# Designing an antibody Fv against a phage tail tube assembly chaperone from Pediococcus pentosaceus

Target sequence: MAVKINAKILGINKPIEVKESNRNLKLAMKLQIKFAENSEIDSDDAMESITGLLEIEEATTEFISTVLRLNEKQQEELEDLDQEETGDLLQEVLSKLLHLDEAEDEDNGEPVKK

Starting design, numbered sequentially along each chain (H: and L: mark its heavy and light chains, and unprefixed residues are the target's): VH: QVQLVQSGAEVKKPGSSVKVSCKASGGIDTKVPISWVRQAPGQGLEWMGWILLLLDRTNYAQKFQGRVIITADESSNTAYMELNSLKSEDTAVYYCAKERLLLVTGSGPTLQTLAEIWGQGTMVTVSS VL: DIVLTQTPLSLPVSLGDQASISCRSSQSLLHSNVKMLLHWYLQKPGQSPKLLIYKTSERFSGVPDRFSGSGSGTDFTLKISRVEAEDLGVYFCSQGLLAPPHTFGAGTKLELK

Predicted complex (target, then binder):
């Protein structure tokens, strides 16, 4: 079974077909456990905090690159995205791959405009 | 509809072990955790740990680390919780629960879970 | 671990009363943008807990309109507009991050005066 991922933000005009393999599902879940584990870091040490954020960013870009099978140019496009753009792409990949209903963050809880 | 059916009540002596079973009708969904939660008489709910078969991974509450072993056998559709070195304070009803995954969006997409389907509970009494 | 503090621990009511139960999280993740969704369970005497409200405000299937959930950040509330006899029992709030693990509030016993 495959899902179609919208990756136009990376300059990829046609949706990417991604297999719902155990490998891809494991990668998604491992990334999310890493996010949860890093959210427990409570440190006054600025270097530890920066290191944790860099590890999360690196894990995120590696996950997206691997699952979408990006070439080097597309990986460079991915690394050029800002935080919001990267988050939007990650959300697209996770929601499609895991077939999940999305729950809005209360700080962003307003529905689309009218 | 998935149902979780647990093994029957047990009476144990201090220092012994108990292994409670939890059979999932329709099979174990390897993509979601199965959790174990206990409730001492007249007390609240206490999460013990979960198992996620997709990753062959367990996560235990610190209080139970070293005494609890959570396993699952996908071929028999059964999860197990073993609690060792039992004490009178371990007298409780033990529940298994199947989690549901939620994707939380916004400032960074993350997964959270909730215990959606609960077993009927297994009373374990530890007494001399 | 995230600590969930429920108030009150005991809530005596008369049938037809409005009831309000509070749950506050210790959400102290200074280096995280993780947002918590809160869930509510009702445990009637002799029964396992049953999901009542999930994702902070959504009623689970079969839950009457008199139940509503609200809140954001660290402060969450469950309200019952008109308490009925079948609503008596212990209410638990819960959160479920993959790590740190699930936590539950201590419970609020809704009981007749």
């Amino acid at each position: 079974m495959a899902v179609k991922i919208n990756a136009k933000i990376l300059g990829i005009n046609k949706p990417i077909e991604v297999k719902e393999s155990n490998r891809n599902l494991k990668l998604a879940m491992k990334l999310q456990i890493k996010f949860a584990e890093n959210s427990e870091i409570d440190s006054d040490d600025a270097m530890e905090s920066i290191t944790g954020l860099l590890e999360i960013e690196e894990a995120t870009t590696e996950f997206i690159s691997t699952v979408l099978r990006l070439n080097e140019k597309q990986q460079e496009e991915l690394e050029d995205l800002d935080q919001e753009e990267t988050g939007d792409l990650l959300q697209e990949v996770l929601s499609k791959l895991l077939h999940l209903d999305e729950a809005e963050d209360e700080d962003n809880g307003e529905p689309v405009k009218k | 509809q998935v149902q979780l059916v647990q093994s029957g009540a047990e009476v144990k002596k201090p220092g012994s072990s108990v292994k409670v079973s939890c059979k999932a009708s329709g099979g174990i969904d390897t993509k979601v955790p199965i959790s174990w939660v206990r409730q001492a008489p007249g007390q609240g709910l206490e999460w013990m740990g979960w198992i996620l078969l997709l990753l062959d991974r367990t996560n235990y509450a610190q209080k139970f680390q070293g005494r609890v072993i959570i396993t699952a056998d996908e071929s028999s559709n059964t999860a197990y919780m073993e609690l060792n070195s039992l004490k009178s304070e371990d007298t409780a009803v033990y529940y298994c629960a199947k989690e549901r995954l939620l994707l939380v969006t916004g400032s960074g997409p993350t997964l959270q879970t909730l215990a959606e389907i609960w077993g009927q509970g297994t009373m374990v009494t530890v007494s001399s | 671990d995230i600590v969930l503090t429920q108030t009150p621990l005991s809530l005596p009511v008369s049938l037809g009363d409005q009831a309000s139960i509070s749950c506050r999280s210790s959400q102290s993740l200074l280096h995280s943008n993780v947002k918590m969704l809160l869930h509510w369970y009702l445990q009637k005497p002799g029964q396992s807990p049953k999901l009542l409200i999930y994702k902070t405000s959504e009623r689970f299937s079969g839950v009457p309109d008199r139940f509503s959930g609200s809140g954001s950040g660290t402060d969450f509330t469950l309200k019952i507009s008109r308490v009925e006899a079948e609503d008596l029992g212990v209410y638990f709030c819960s959160q479920g991050l993959l790590a740190p693990p699930h936590t539950f509030g201590a419970g609020t016993k809704l009981e007749l005066k």

Every structure and binding outcome here is a computational prediction, not a measurement.

## The third loops and their neighbours

The first mutant combines H:V104W and L:A99P. H:Val104 grazes Ala103, and L:Ala99 lies lightly against Ala36 and Glu37. The predicted grip on the target loosens sharply. No reliable pose emerges, so we cannot tell whether the bulky tryptophan or the rigid proline is responsible. The starting sequence remains the working design.

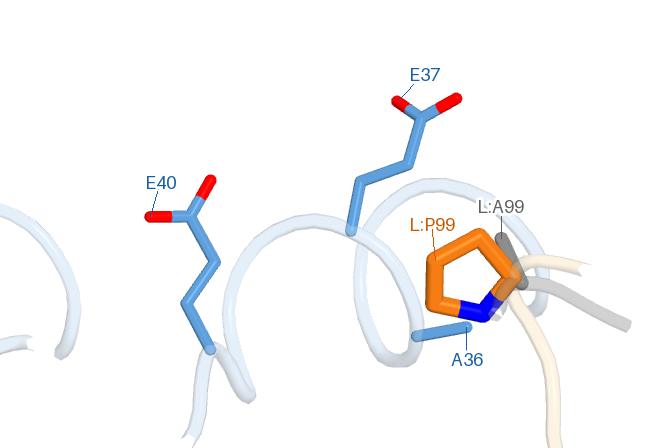
L:A99P near Ala36, Glu37 and Glu40, with the old side chain in gray, the new one in orange and target residues in blue. Throughout, dashed lines are the polar contacts of just the one model drawn; a bond that most other predictions lack is treated as absent in the text.

Next come H:L103N and L:H31N. H:Leu103 rests on Leu94, Ser95 and Leu100 and makes a backbone hydrogen bond with Ala103, while L:His31 brushes Ile41 and Leu53. The pair leaves the Fv a weaker binder in the model. H:Asn103 hydrogen-bonds to Gln91 and keeps Leu100 but loses its other contacts, L:Asn31 only skims Asn38 and Ser39, and the pose shifts. An amide is probably a poor cover for this greasy patch.

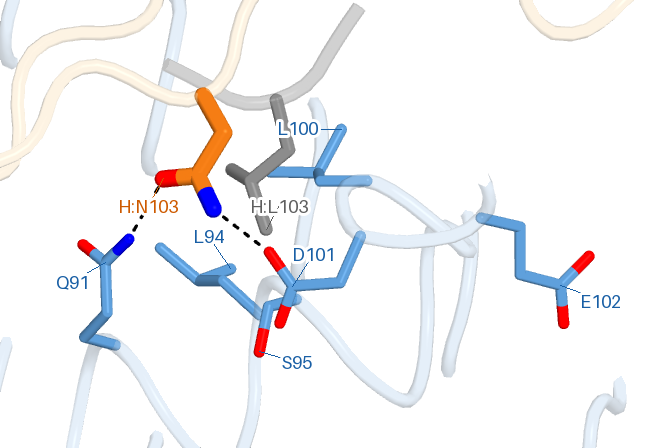
H:L103N with Gln91, Leu94, Ser95 and Leu100.

H:L103H revisits that leucine, together with H:R57H and L:L30K. H:Arg57 lies on Ile33 and forms a salt bridge with Glu37; L:Leu30 has no stable partner. Predicted binding favors the working design. H:His57 keeps Ile33 but not the salt bridge, and L:Lys30 finds no partner. H:His103, like the asparagine, bonds to Gln91 and gives up Leu94 and Ser95. Either heavy-chain loss could explain the result.

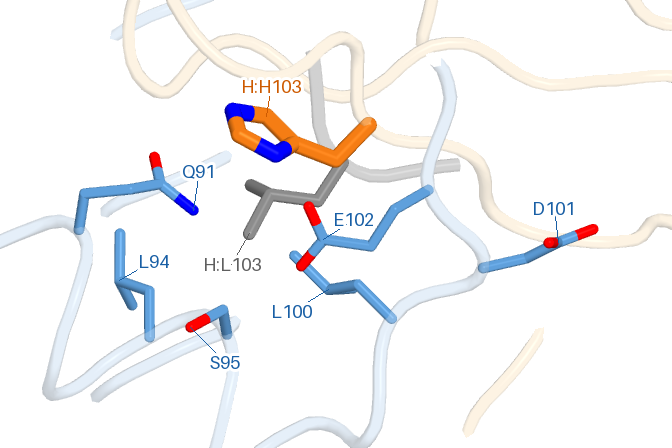
H:L103H with Gln91, Leu94, Leu100 and Asp101.

H:G108L puts a side chain on a CDR-H3 glycine that has no steady contact with the target. Computed affinity rises substantially, and this becomes the working design. H:Leu108 settles onto Phe35 and Ile56. As the only mutation, it earns the credit, most likely by burying hydrophobic surface that glycine cannot reach.

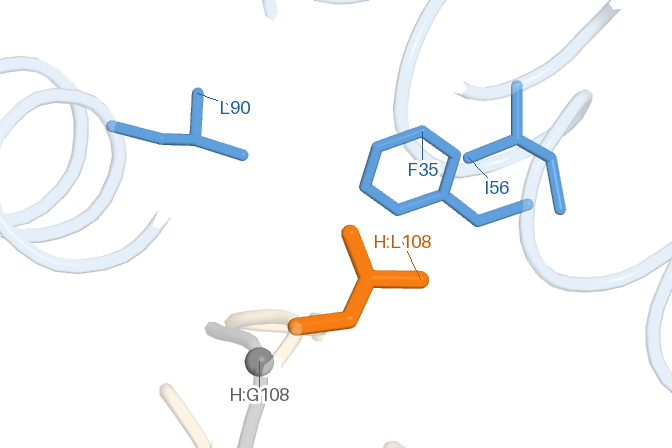
H:G108L with Phe35, Ile56 and Leu90.

H:P109L, L:L30P and L:A99P are tried together. H:Pro109 sits on Gly87, Leu90 and Gln91, with its backbone hydrogen-bonded to Gln32. L:Leu30 now touches Ser39 and Glu40, and L:Ala99 touches Ala36. The predicted effect on binding is strongly negative, with no trustworthy pose. Removing one proline and adding two may distort the loops. L:A99P is common to both mutants that lack a pose, which makes it a suspect without isolating it.

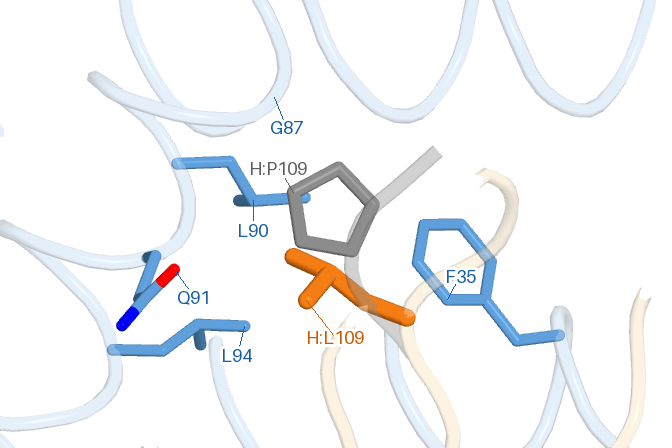
H:P109L with Gly87, Leu90, Gln91 and Leu94.

## CDR-H2

H:L54R and H:L55Y replace adjacent leucines. H:Leu54 covers Leu25, Lys26 and Met29, and H:Leu55 covers Lys26, Met29 and Lys30. Following these mutations, the Fv is predicted to bind far more weakly. The pose moves, leaving H:Arg54 without a steady partner and H:Tyr55 on Met47, and the H:Arg57 salt bridge is lost. Leucines probably suit the methionine and the aliphatic stems of the lysines, whereas arginine brings positive charge to an already positive surface.

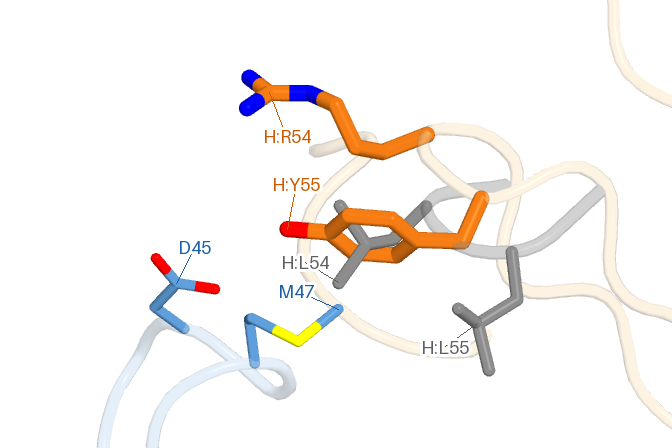
H:L54R and H:L55Y with Asp45 and Met47, the old binder superimposed on the new pose.

## CDR-L1

H:R100K accompanies L:L30V. H:Arg100 makes no lasting target contact, while L:Leu30 lies against Ser39 and Glu40. The modelled grip neither tightens nor loosens, so the working design stands. H:Lys100 is equally unengaged, and L:Val30 just reaches Asp42. The leucine's contacts apparently contribute little.

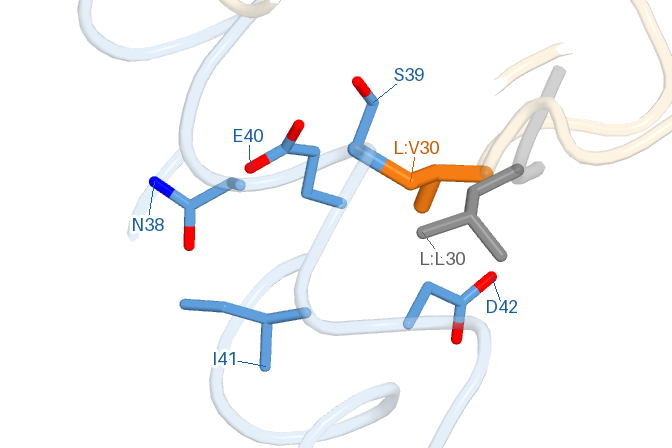
L:L30V with Ser39, Glu40 and Asp42.

L:H31Y replaces a histidine that loosely touches Asn38, Ile41, Ser49, Leu53 and Ile56. It leaves the Fv an equally good binder by prediction and is not kept. L:Tyr31 fits against Asn38, Ser39, Leu53 and Ile56 and hydrogen-bonds to the Ser39 backbone. The contacts do not explain why this brings no gain.

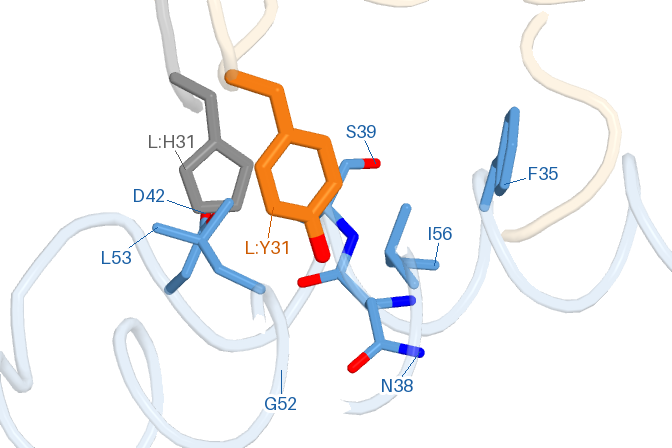
L:H31Y with Asn38, Ser39, Leu53 and Ile56.

## CDR-H3 and the surface around Phe35

H:T110M is paired with L:P101A. H:Thr110 makes only glancing contact with Gln32 and Phe35, and L:Pro101 has no steady partner. In predicted binding the advantage goes to the mutant, and both mutations enter the working design. H:Met110 spreads over Phe35, Ala36 and Ser39, although H:Leu111 loses Leu98. L:Ala101 stays off the target, so the long, flexible methionine is the likelier cause, but an indirect effect of removing the proline remains possible.

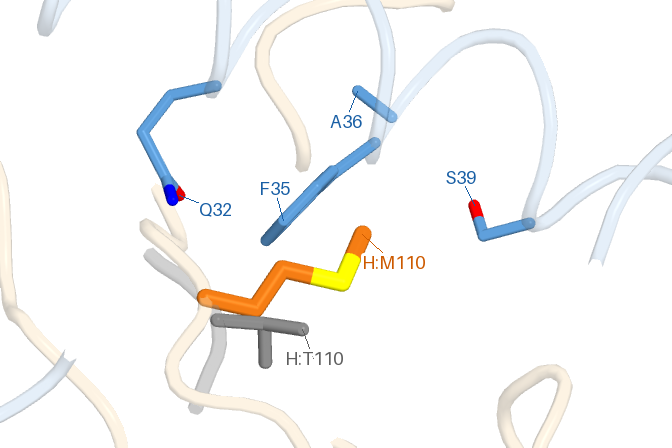
H:T110M with Gln32, Phe35, Ala36 and Ser39.

H:M110V then shortens that methionine, which spans Phe35, Ala36 and Ser39. Computed affinity falls relative to the working design. H:Val110 retains only Phe35. Valine is hydrophobic too, but branched and short like the original threonine, so reach seems to matter here.

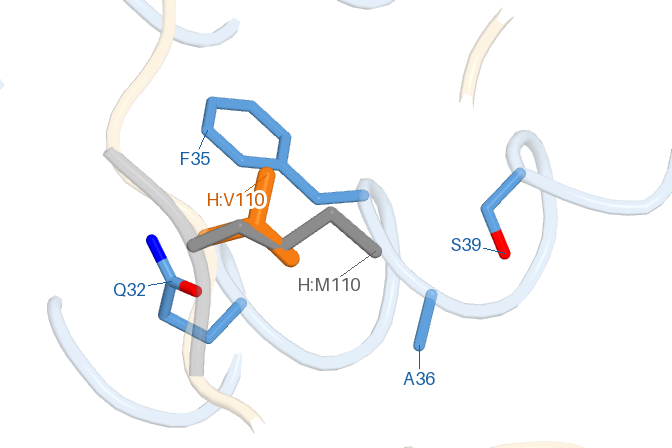
H:M110V with Phe35, Ala36 and Ser39.

The next mutant carries H:T105K, H:L108Y and L:S32Y. H:Thr105 touches Gln91, H:Leu108 lies on Phe35 and Ile56, and L:Ser32 has no stable contact. The predicted effect on binding is positive, and all three are carried forward. H:Lys105 still touches Gln91. H:Tyr108 keeps the leucine's partners, adds Leu53 and Gln83, and hydrogen-bonds to Gln83. L:Tyr32 leans on Phe35 and Ser39 and bonds to the backbone of Phe35 and Asn38, while L:Gln27 and L:His31 gain bonds to the Ser39 backbone. Tyrosine's ring and hydroxyl plausibly suit this boundary between greasy and polar surface, though the individual contributions cannot be separated.

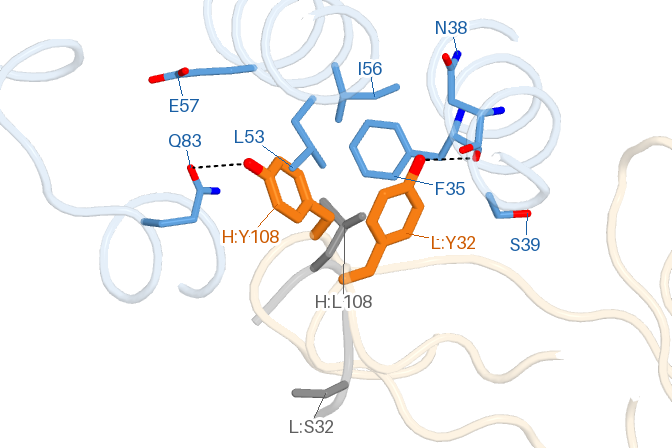
H:L108Y and L:S32Y with Phe35, Asn38, Ser39, Leu53, Ile56 and Gln83.

## Contacts around Met29, Ala36 and Glu40

H:L101I alters a leucine lying between Met29 and Leu100. Following this mutation, the Fv is predicted to bind about as strongly as before, and the leucine stays. H:Ile101 meets both residues more lightly, suggesting that a snug fit here is not essential.

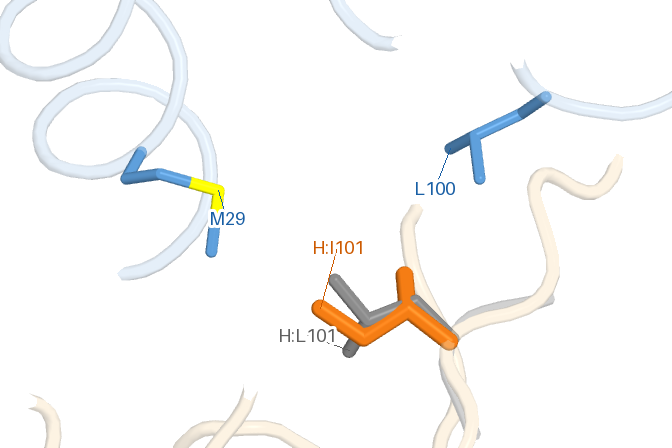
H:L101I with Met29 and Leu100.

L:Q27Y replaces a glutamine hydrogen-bonded to the Ser39 backbone. The computed grip is essentially unchanged, so the mutation is set aside. L:Tyr27 rests on Ser39 and bonds to its side chain and to the backbone of Ser39 and Glu40. L:Tyr32 also gains hydrogen bonds, but L:Asp1 and L:His31 lose theirs, so the changes may simply cancel.

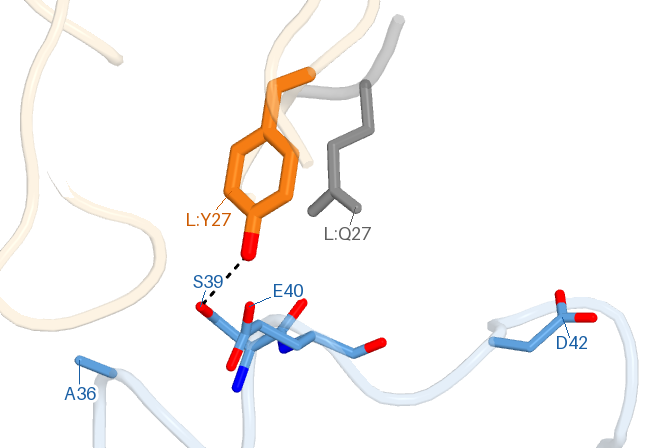
L:Q27Y with Ala36, Ser39, Glu40 and Asp42.

H:L52E and H:M110R introduce two charges. H:Leu52 grazes Met29, and H:Met110 at this point rests on Ala36. They leave the Fv a weaker predicted binder. H:Arg110 lies on Phe35 and hydrogen-bonds to its backbone and to Ser39, while H:Glu52 finds no steady partner. The pose shifts, and H:Leu54 and H:Leu101 both lose Met29. Either charge may be costly beside hydrophobic surface. If the arginine is responsible, length alone is not enough at H:110.

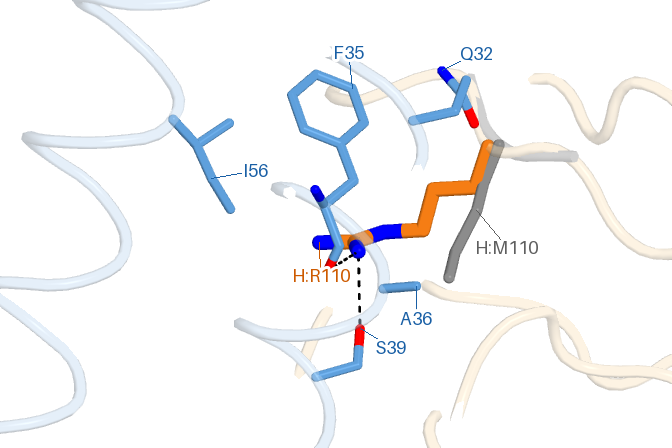
H:M110R with Gln32, Phe35, Ala36 and Ser39.

L:P100A removes a proline that sits against Glu40. Against the working design, predicted binding is a tie, and the proline is retained. L:Ala100 touches Glu40 as well and a few nearby contacts change, so the ring itself seems dispensable.

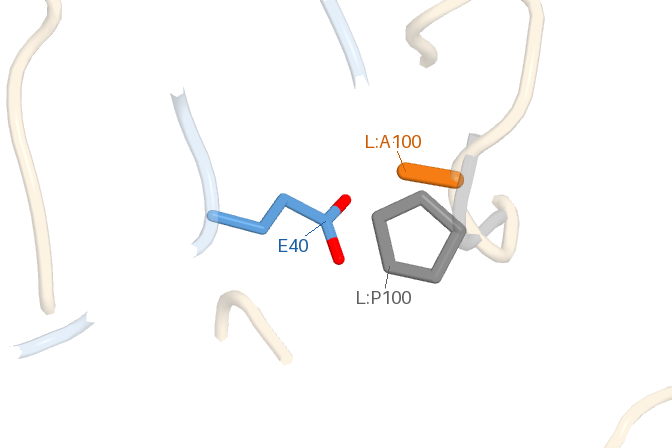
L:P100A with Glu40.

L:L97I changes a leucine that only skims Ala36 and Ser39. Computed affinity matches that of the working design, which stays as it is. L:Ile97 skims the same two residues, as one might expect of a conservative swap at a lightly engaged position.

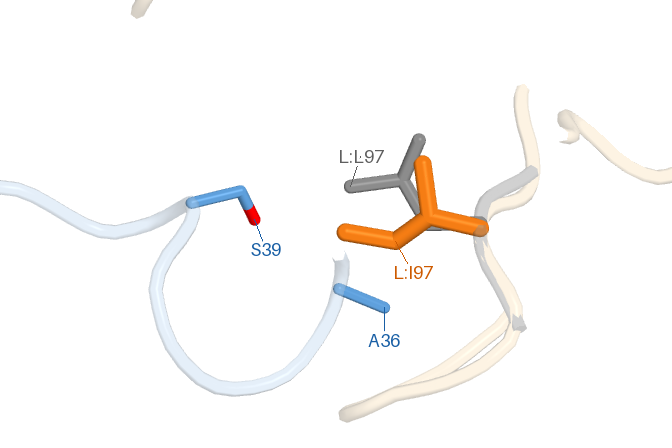
L:L97I with Ala36 and Ser39.

## What this target wants

The best design carries H:T105K, H:G108Y, H:T110M, L:S32Y and L:P101A. Its modelled interface is confident, and it is predicted to bind far better than the starting design.

Final sequence: VH: QVQLVQSGAEVKKPGSSVKVSCKASGGIDTKVPISWVRQAPGQGLEWMGWILLLLDRTNYAQKFQGRVIITADESSNTAYMELNSLKSEDTAVYYCAKERLLLVKGSYPMLQTLAEIWGQGTMVTVSS VL: DIVLTQTPLSLPVSLGDQASISCRSSQSLLHYNVKMLLHWYLQKPGQSPKLLIYKTSERFSGVPDRFSGSGSGTDFTLKISRVEAEDLGVYFCSQGLLAPAHTFGAGTKLELK

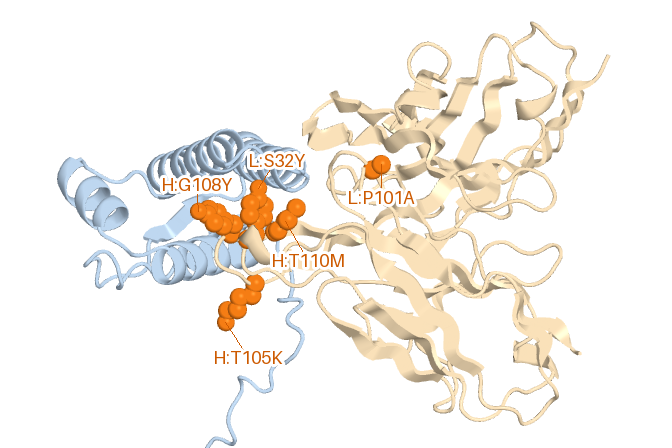
The final complex, with the target in pale blue, the binder in pale orange and side chains that differ from the start as orange spheres.

Above all, the predictions favor covering Phe35 and Ile56 with a sizeable hydrophobic side chain at H:108. Leucine alone gives the largest single step, and tyrosine also reaches Leu53 and Gln83. They favor a long, uncharged residue such as methionine at H:110 and, less certainly, tyrosine at L:32.

They also favor preserving the original anchors, though the evidence comes from combined mutants: H:Leu54 and H:Leu55 around Met29, H:Arg57 opposite Glu37, H:Leu103 on Leu94 and Leu100, and H:Pro109 on Leu90. H:Leu111 and L:Leu98 add untested hydrophobic contacts around Met29 and Gln32. The substitutions tried at H:100, H:101, L:27, L:97 and L:100, along with L:L30V and L:H31Y, make little predicted difference.

The changes to avoid are a short, branched side chain at H:110 and, more tentatively, polar or charged replacements on the hydrophobic patches and a proline at L:99. Extra hydrogen bonds alone do not reliably improve predicted binding, and the gains come when nonpolar surface is newly covered while the anchors stay in place.